A histidine, next to a proline in a helical stretch, was the most distinctive residue of the site studied here, on a bacterial DUF3574 domain-containing protein. The binder was a nanobody.

Target sequence: MRRLAPLFILWAIACSSVLYVREQCDTLYFGTARPDGTSVTDAEWRQFVREVIEPHVPGFTQWAAQGEWKGKSEATHIVQIVHSAREQPPIAQMIAEYKQRFAQESVLHVRSIVWLQVR

Starting nanobody: QVQLVETGGGLVQPGGSLRLSCTASGFTISSYSPTWYRQAPGKQRELVAVINSGGSYTNYTDSVRGRFTISRDNTKNMVYLQMNSLKPEDTAVYYCNVLPNTSWGQGTQVTVSS

Predicted structure:
């Protein structure tokens, strides 16, 4: 009785050429309401993105949203960064800079594990 | 006390080289993404180079890409900027920072002059 395990392993490797890679997805929720009643403007947001986000990551996705917190609504910028565990973006530094520039008390940070493939 | 100290600046001829060092004290730089900045007289401070915590991602402003190399040695708590093919336009005070805010160090002067 010949063992087919070696041939099965070679077939499994060939069939696995369409693999999903396990990565991390960091989603940041940047609220725009300031304590003094003003808002972070679109120009201020674009400057923050250009100076703080863009230099530190090879790519990211952003979109505008509306956040609800304790019965209050505010415009919110969402930034999503997908990366390998070995290529950690400086999330804490980005959050600290946003909080300092715009007098924010907190930034919601959600991390998820994703399985992805670029087609 | 948390501190970043820049060293290695000086006067150099066009085409020359310098290596800047950034030494962290009061904290461990290994979990941060240090950034080199520079400021020429009468100009705004600009980003020059960035390196992530693992050292696998670097980025540069276009004017220095291919000439400057950022690196890190986490065991020495240090970050470096190797500057080759220096031009008069590179003349500036160079700063290292992990949080781009108003708490800047003294910097190190680089002067490229014939």
């Amino acid at each position: 009785m010949r063992r087919l395990a070696p041939l099965f392993i070679l077939w499994a490797i060939a069939c696995s050429s369409v693999l999903y890679v396990r990565e991390q997805c960091d989603t940041l929720y940047f609220g725009t309401a300031r304590p003094d009643g003003t808002s972070v403007t679109d120009a201020e947001w674009r400057q923050f993105v250009r100076e703080v986000i863009e230099p530190h990551v090879p790519g990211f996705t952003q979109w505008a949203a509306q956040g609800e917190w304790k019965g209050k609504s505010e415009a919110t910028h969402i930034v999503q960064i997908v990366h390998s565990a070995r290529e950690q973006p400086p999330i804490a530094q980005m959050i600290a800079e946003y909080k300092q520039r715009f007098a924010q008390e907190s930034v919601l940070h959600v991390r998820s594990i994703v399985w992805l493939q670029v087609r | 006390q948390v501190q970043l100290v820049e060293t290695g600046g000086g006067l150099v001829q066009p085409g020359g080289s310098l290596r800047l060092s950034c030494t962290a004290s009061g904290f461990t730089i290994s979990s941060y993404s240090p950034t080199w900045y520079r400021q020429a007289p009468g100009k705004q401070r600009e980003l020059v180079a960035v390196i992530n915590s693992g050292g696998s991602y670097t980025n540069y402003t276009d004017s220095v890409r291919g000439r400057f190399t950022i690196s890190r040695d986490n065991t020495k708590n240090m970050v470096y900027l190797q500057m080759n093919s220096l031009k008069p336009e590179d003349t500036a005070v160079y700063y290292c920072n992990v949080l781009p805010n108003t708490s800047w160090g003294q910097g190190t002067q680089v002067t490229v002059s014939s």

All structures and outcomes came from computational prediction of the interface, not from measurement. Each variant was built on and compared with the incumbent, the best design so far. Mutations always belonged to the binder, and numbering ran sequentially along each chain, without an antibody scheme.

## Variant 1: position 57

Tyr57→Asn replaced an aromatic ring in CDR2 with a small amide. The starting design could not be placed reliably on the target, so the tyrosine had no assignable contacts. The variant scored below the start and was dropped. Its placement was also uncertain, leaving no contacts to explain the result.

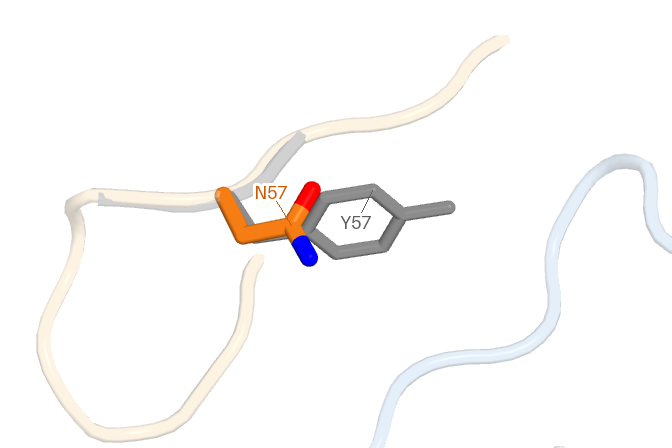
Tyr57→Asn, with the old binder laid onto the new pose, the old side chain gray and the new orange; target residues, blue in close-ups, were too distant to draw. The close-ups each come from a single predicted structure, whose polar contacts are dashed; the description keeps to bonds found in a majority of the models.

## Variant 2: position 100

Pro100→Gly changed CDR3 of the same unplaced starting design. The modelled interface improved greatly, and this variant became the incumbent. The backbone of Gly100 hydrogen-bonded to target Glu97. Proline lacks a backbone NH and restricts loop shape, so glycine probably supplied a donor, the freedom to reach the glutamate, or both.

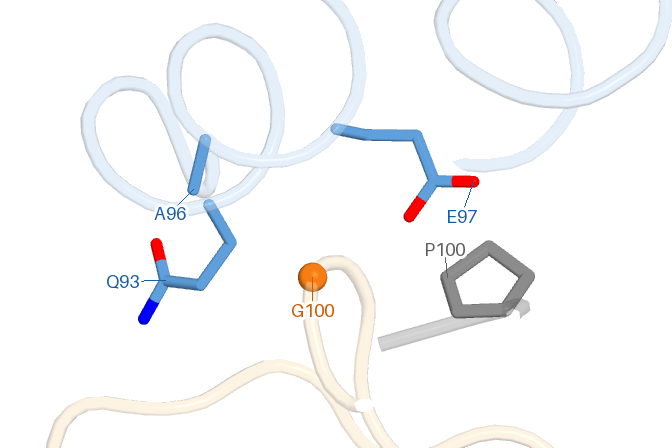
Pro100→Gly, with the old binder laid onto the new pose, beside target Gln93, Ala96 and Glu97.

## Variant 3: positions 31 and 99

In Ser31→Asn + Leu99→Ile, the CDR1 serine had grazed target Gln93, while the CDR3 leucine had nestled against target Val52, His56, Gln93 and Met94. The pair was predicted to be damaging. Asn31 made no lasting contact, Ile99 exchanged target Met94 for Pro90, and binder Thr35 gained a hydrogen bond to target His56. Branching nearer the backbone may have spoiled the fit at 99, although neither mutation was tested alone.

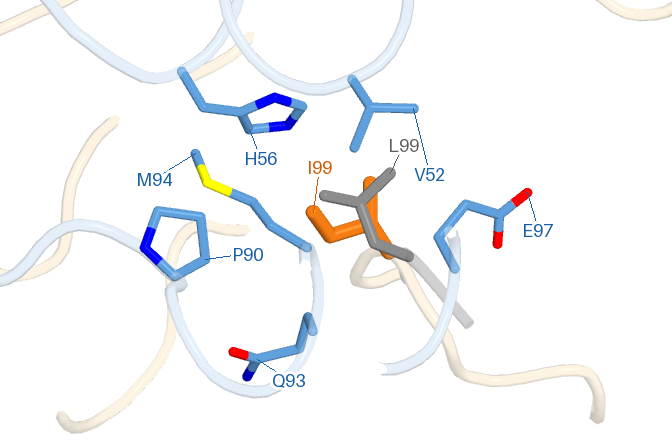
Leu99→Ile among target Val52, His56, Pro90, Gln93 and Met94.

## Variant 4: positions 35, 52 and 54

Thr35→Ser + Asn52→Arg + Gly54→Arg spanned CDR1 and CDR2. Thr35 had brushed target His56, Asn52 had skimmed the target loop from Arg86 to Gln88, and Gly54 had lacked a consistent partner. The modelled interface deteriorated.

Arg52 hydrogen-bonded to the target backbone at His56, Glu87 and Gln88, and the backbone of binder Ser56 bonded to target Glu87. Ser35 and Arg54 made only light contact. The new bonds perhaps failed to repay the cost of desolvating and immobilizing an arginine.

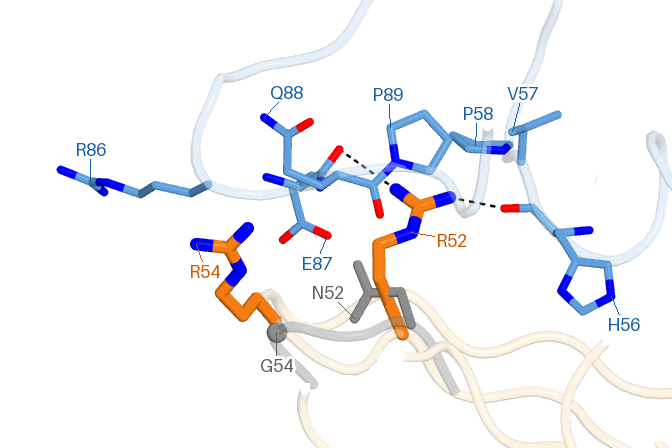
Asn52→Arg + Gly54→Arg near target His56, Arg86, Glu87 and Gln88.

## Variant 5: positions 32 and 53

Tyr32→Arg + Ser53→Lys introduced positive charges where the CDR1 tyrosine had rested on target Gln93 and the CDR2 serine had grazed target Gln88. The variant scored far below the incumbent. It no longer docked convincingly, so contacts could not show which mutation was responsible.

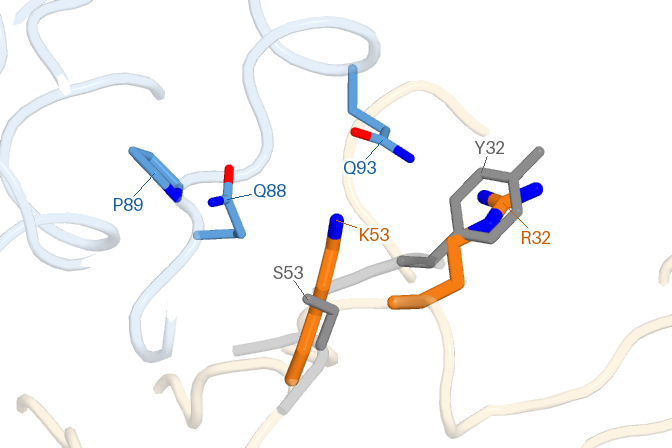
Tyr32→Arg + Ser53→Lys with target Gln88, Pro89 and Gln93.

## Variant 6: positions 31 and 56

Ser31→Ala + Ser56→Thr altered serines in light contact with the target, the first at Gln93 and the second, in CDR2, at Arg86 and Glu87. The pair was predicted to be tolerated, without displacing the incumbent. Both replacements kept the same faint contacts, suggesting peripheral positions with room for small changes.

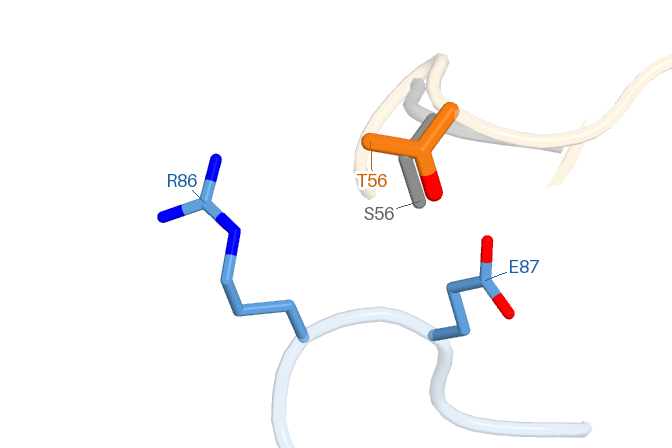
Ser56→Thr beside target Arg86 and Glu87.

## Variant 7: positions 52, 54 and 102

Asn52→Arg + Gly54→Arg + Thr102→Ser combined the earlier arginines, near the target's Arg86 loop, with trimming a CDR3 threonine that had leaned on target Gln100. The result scored below the incumbent. Arg52 again bonded to the target backbone and now formed a salt bridge with target Glu87, while Ser102 scarcely reached Gln100. Lost packing may have contributed, though Arg52 was also suspect, since both variants carrying it fell short.

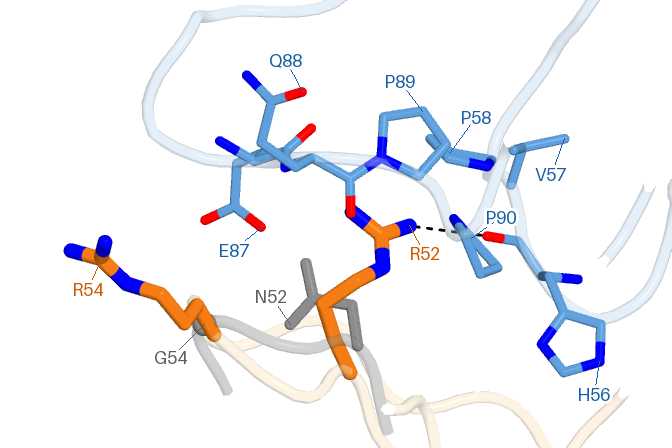
Asn52→Arg + Gly54→Arg with target His56, Glu87, Gln88 and Pro89.

## Variant 8: position 50

Val50→Gly removed a CDR2 side chain that had sat against target Pro55 and His56. The modelled interface deteriorated sharply, and no dependable placement remained. The valine had probably provided a nonpolar support for the two target rings, which glycine could not offer.

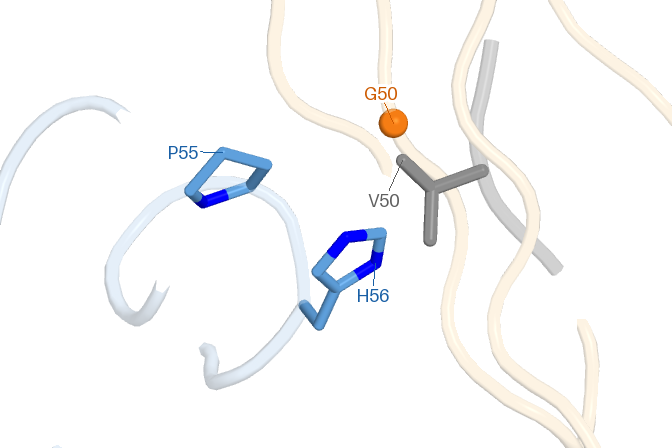
Val50→Gly opposite target Pro55 and His56.

## Variant 9: positions 32 and 56

Tyr32→Leu + Ser56→Asp replaced the ring lying on target Gln93 and the serine skimming target Arg86 and Glu87. The variant scored about level with the incumbent and was not kept. Leu32 still packed against Gln93, and Asp56 formed a salt bridge with Arg86. Hydrogen bonds also appeared from the binder's Ser33 backbone to Gln93 and from its Thr35 to target His56. Such polar gains may have merely replaced interactions with water.

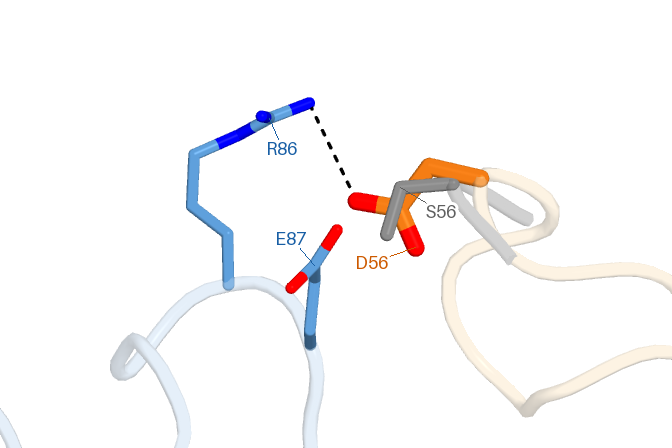
Ser56→Asp beside target Arg86 and Glu87.

## Variant 10: positions 31, 32 and 102

Ser31→Asp + Tyr32→Leu + Thr102→Asn changed both CDR1 residues beside target Gln93 and the threonine against target Gln100. The combination was predicted to be advantageous, and all three mutations joined Gly100 in the incumbent. Asp31 and Leu32 kept their predecessors' contacts, while Asn102 retained the packing and added a hydrogen bond to Gln100. Pairing of the two amides was a plausible cause, but no variant isolated it.

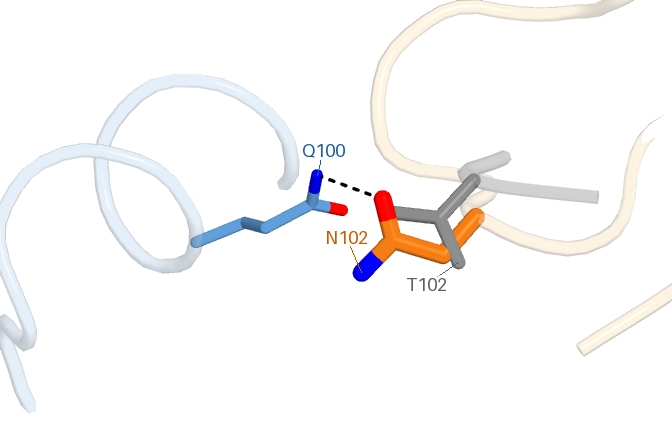
Thr102→Asn next to target Gln100.

## Variant 11: position 33

Ser33→Gly stripped the side chain from a CDR1 residue that had packed against target Pro90 and bonded through its backbone to target Gln93. It scored far below the new incumbent. Gly33 held no stable contact, and binder Asn102 lost its packing against target Gln100. Although glycine could in principle have kept the backbone bond, lost packing and added flexibility probably unseated the loop.

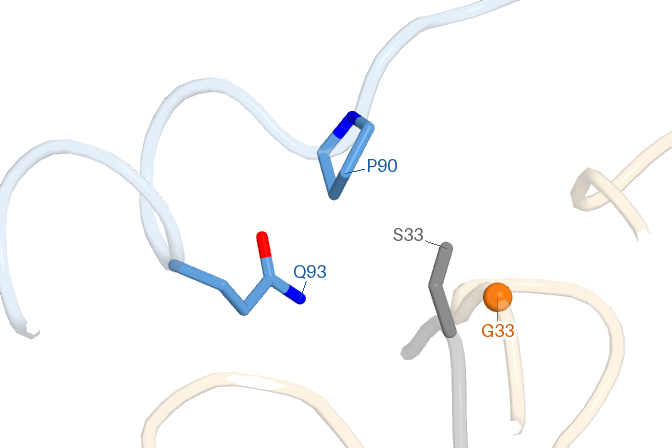
Ser33→Gly with target Pro90 and Gln93.

## Variant 12: positions 33 and 102

Ser33→Thr + Asn102→Pro altered the same serine at target Pro90 and Gln93, along with the asparagine bonded to target Gln100. The pair was predicted to be severely damaging. Thr33 kept Pro90 but lost the bond to Gln93, Pro102 only brushed Gln100, and binder Leu99 lost its packing against target Glu97. Either the added methyl group or the rigid proline could have shifted the binder against this helix.

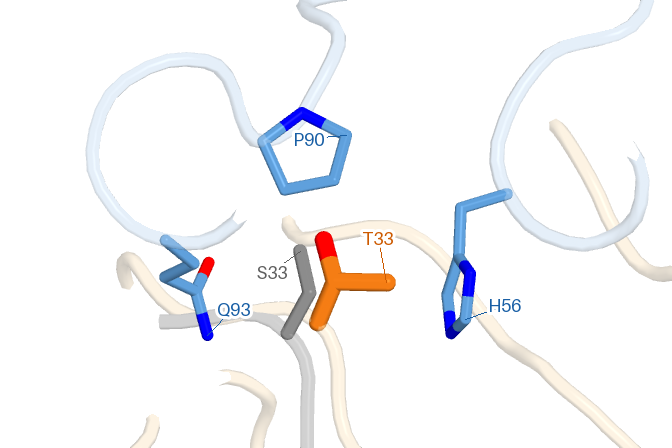
Ser33→Thr with target His56, Pro90 and Gln93.

## Variant 13: position 50

Val50→Ile added one carbon to the side chain facing target Pro55 and His56. The variant fell far below the incumbent and could not be positioned with confidence. Since isoleucine preserved valine's nonpolar character and branching, lack of space was the likeliest explanation.

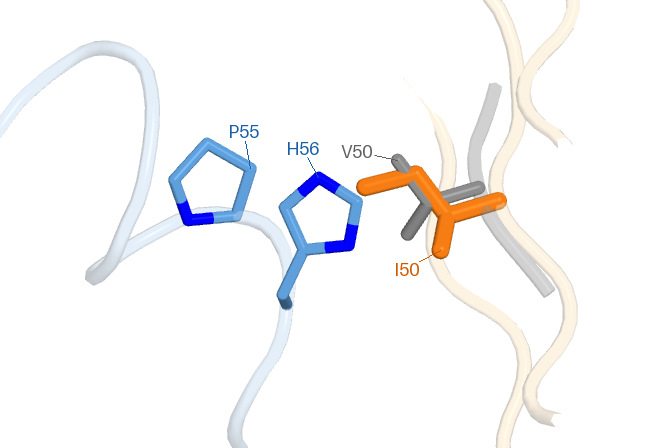
Val50→Ile opposite target Pro55 and His56.

## Variant 14: position 98

Val98→Arg put a long, charged side chain in CDR3, where valine had only grazed target Gln93. The modelled interface deteriorated greatly. Arg98 made the same marginal contact, so the contacts did not explain the loss. The valine may instead have helped to shape its own loop.

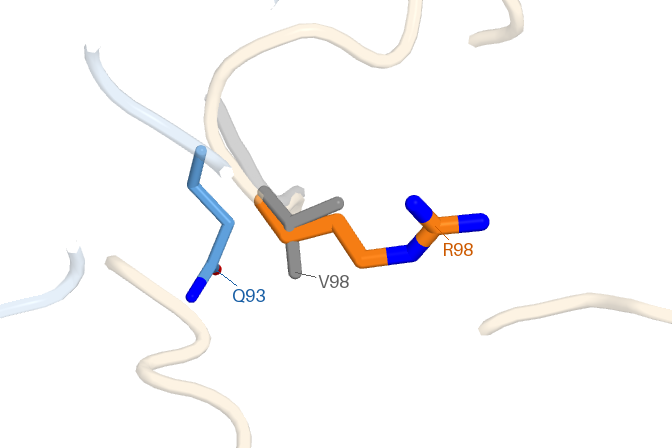
Val98→Arg near target Gln93.

## Variant 15: position 33

Ser33→Tyr placed a large ring where serine had met target Pro90 and Gln93. This was predicted to be highly damaging, and the binder's position became uncertain. A site that held serine close to the target probably had no room for tyrosine.

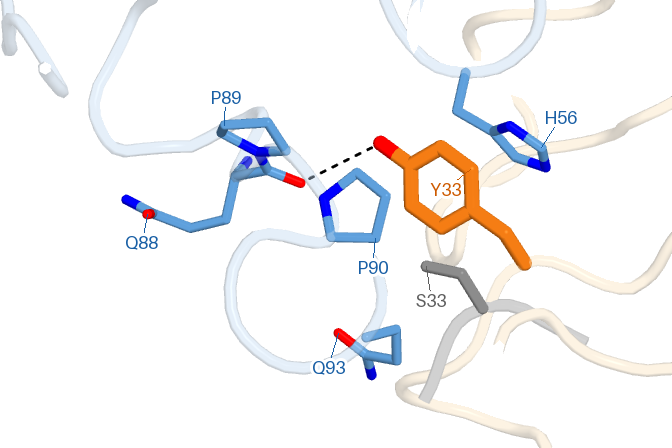
Ser33→Tyr among target His56, Gln88, Pro89, Pro90 and Gln93.

## Variant 16: position 50

Val50→Thr kept the shape that had fitted against target Pro55 and His56 but exchanged a methyl for a hydroxyl. It scored below the incumbent. Thr50 stayed against His56 and hydrogen-bonded to it, yet lost Pro55. Matching size probably made the loss milder than with glycine or isoleucine, while the polar bond apparently could not replace nonpolar contact with the proline.

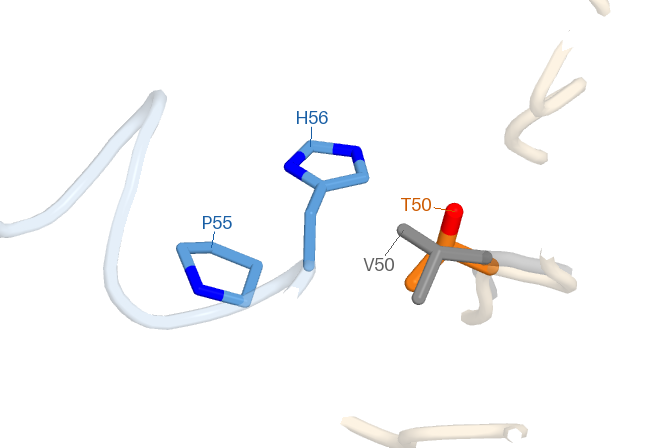
Val50→Thr opposite target Pro55 and His56.

## Variant 17: positions 35 and 54

Thr35→Ser + Gly54→Arg changed a threonine that by now hydrogen-bonded to target His56 and a glycine with no regular partner. The modelled interface improved, and both mutations entered the incumbent.

Ser35 only brushed His56, and Arg54 lay against target Arg86 despite their like charges. Arginines can stack, but these contacts did not clearly explain the gain or single out either mutation. Variant 4 had contained this pair plus Arg52, which cast further suspicion on that arginine, although the incumbent had changed in between.

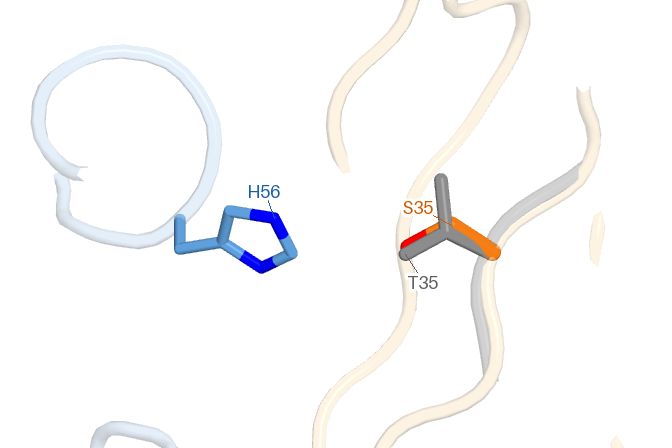
Thr35→Ser beside target His56.

## Variant 18: positions 32 and 50

Leu32→Asn + Val50→Ala replaced a leucine now only skimming target Gln93 and shortened the valine against target Pro55 and His56. The variant scored far below the incumbent, with no reliable placement. The other results at position 50 pointed toward lost valine packing, though a contribution from Asn32 could not be excluded.

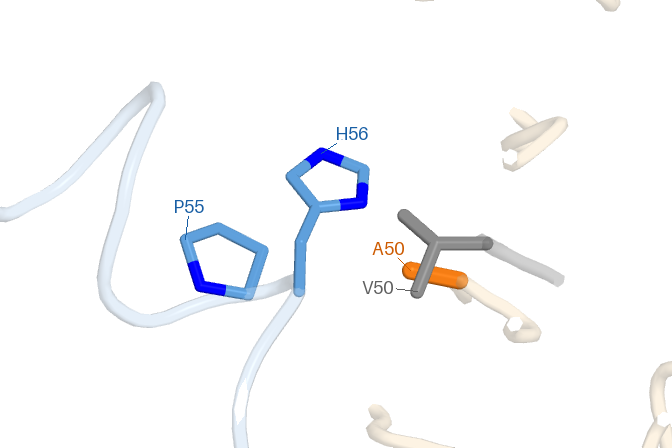
Val50→Ala opposite target Pro55 and His56.

## The resulting design and the target's preferences

The best design was variant 17, carrying Ser31→Asp + Tyr32→Leu + Thr35→Ser + Gly54→Arg + Pro100→Gly + Thr102→Asn. It scored far above the start, and its interface was predicted with moderate confidence.

Final nanobody: QVQLVETGGGLVQPGGSLRLSCTASGFTISDLSPSWYRQAPGKQRELVAVINSRGSYTNYTDSVRGRFTISRDNTKNMVYLQMNSLKPEDTAVYYCNVLGNNSWGQGTQVTVSS

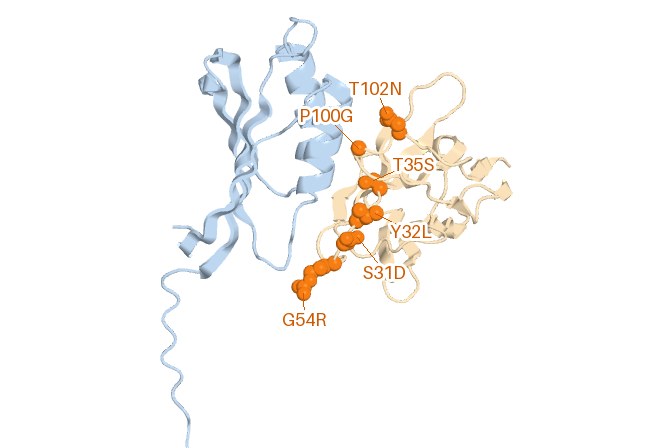
The whole final complex, with the target pale blue, the binder pale orange and side chains that differ from the start as orange spheres.

Around target Pro55 and His56, the predictions favored closely fitted nonpolar side chains. Binder Val50 outperformed smaller, larger and more polar replacements, while Leu99 spanned from target Val52 and His56 to Gln93, Met94 and Glu97. In the final model, binder framework residue Leu47 also rested on target Pro55. Binder Tyr57 lay along target His56 to Pro58 and, like binder Asn59, hydrogen-bonded to the target backbone. Leu47 and Asn59 were never varied.

Along the target helix from Gln93 to Gln100, the predictions favored small residues able to make backbone hydrogen bonds: glycine at binder position 100, the clearest single gain, and serine at 33. Binder Asn102 against target Gln100 and Arg54 against target Arg86 were favored only within combinations, and Asn102 retained its packing but not its hydrogen bond in the final model.

The predictions argued against replacing binder Val50 or Ser33, against proline at 100 and arginine at 98, and probably against arginine at 52. Extra hydrogen bonds and salt bridges did not reliably help. What the predictions favored most consistently was snug packing around the target's proline and histidine, with a binder backbone able to reach the neighboring helix.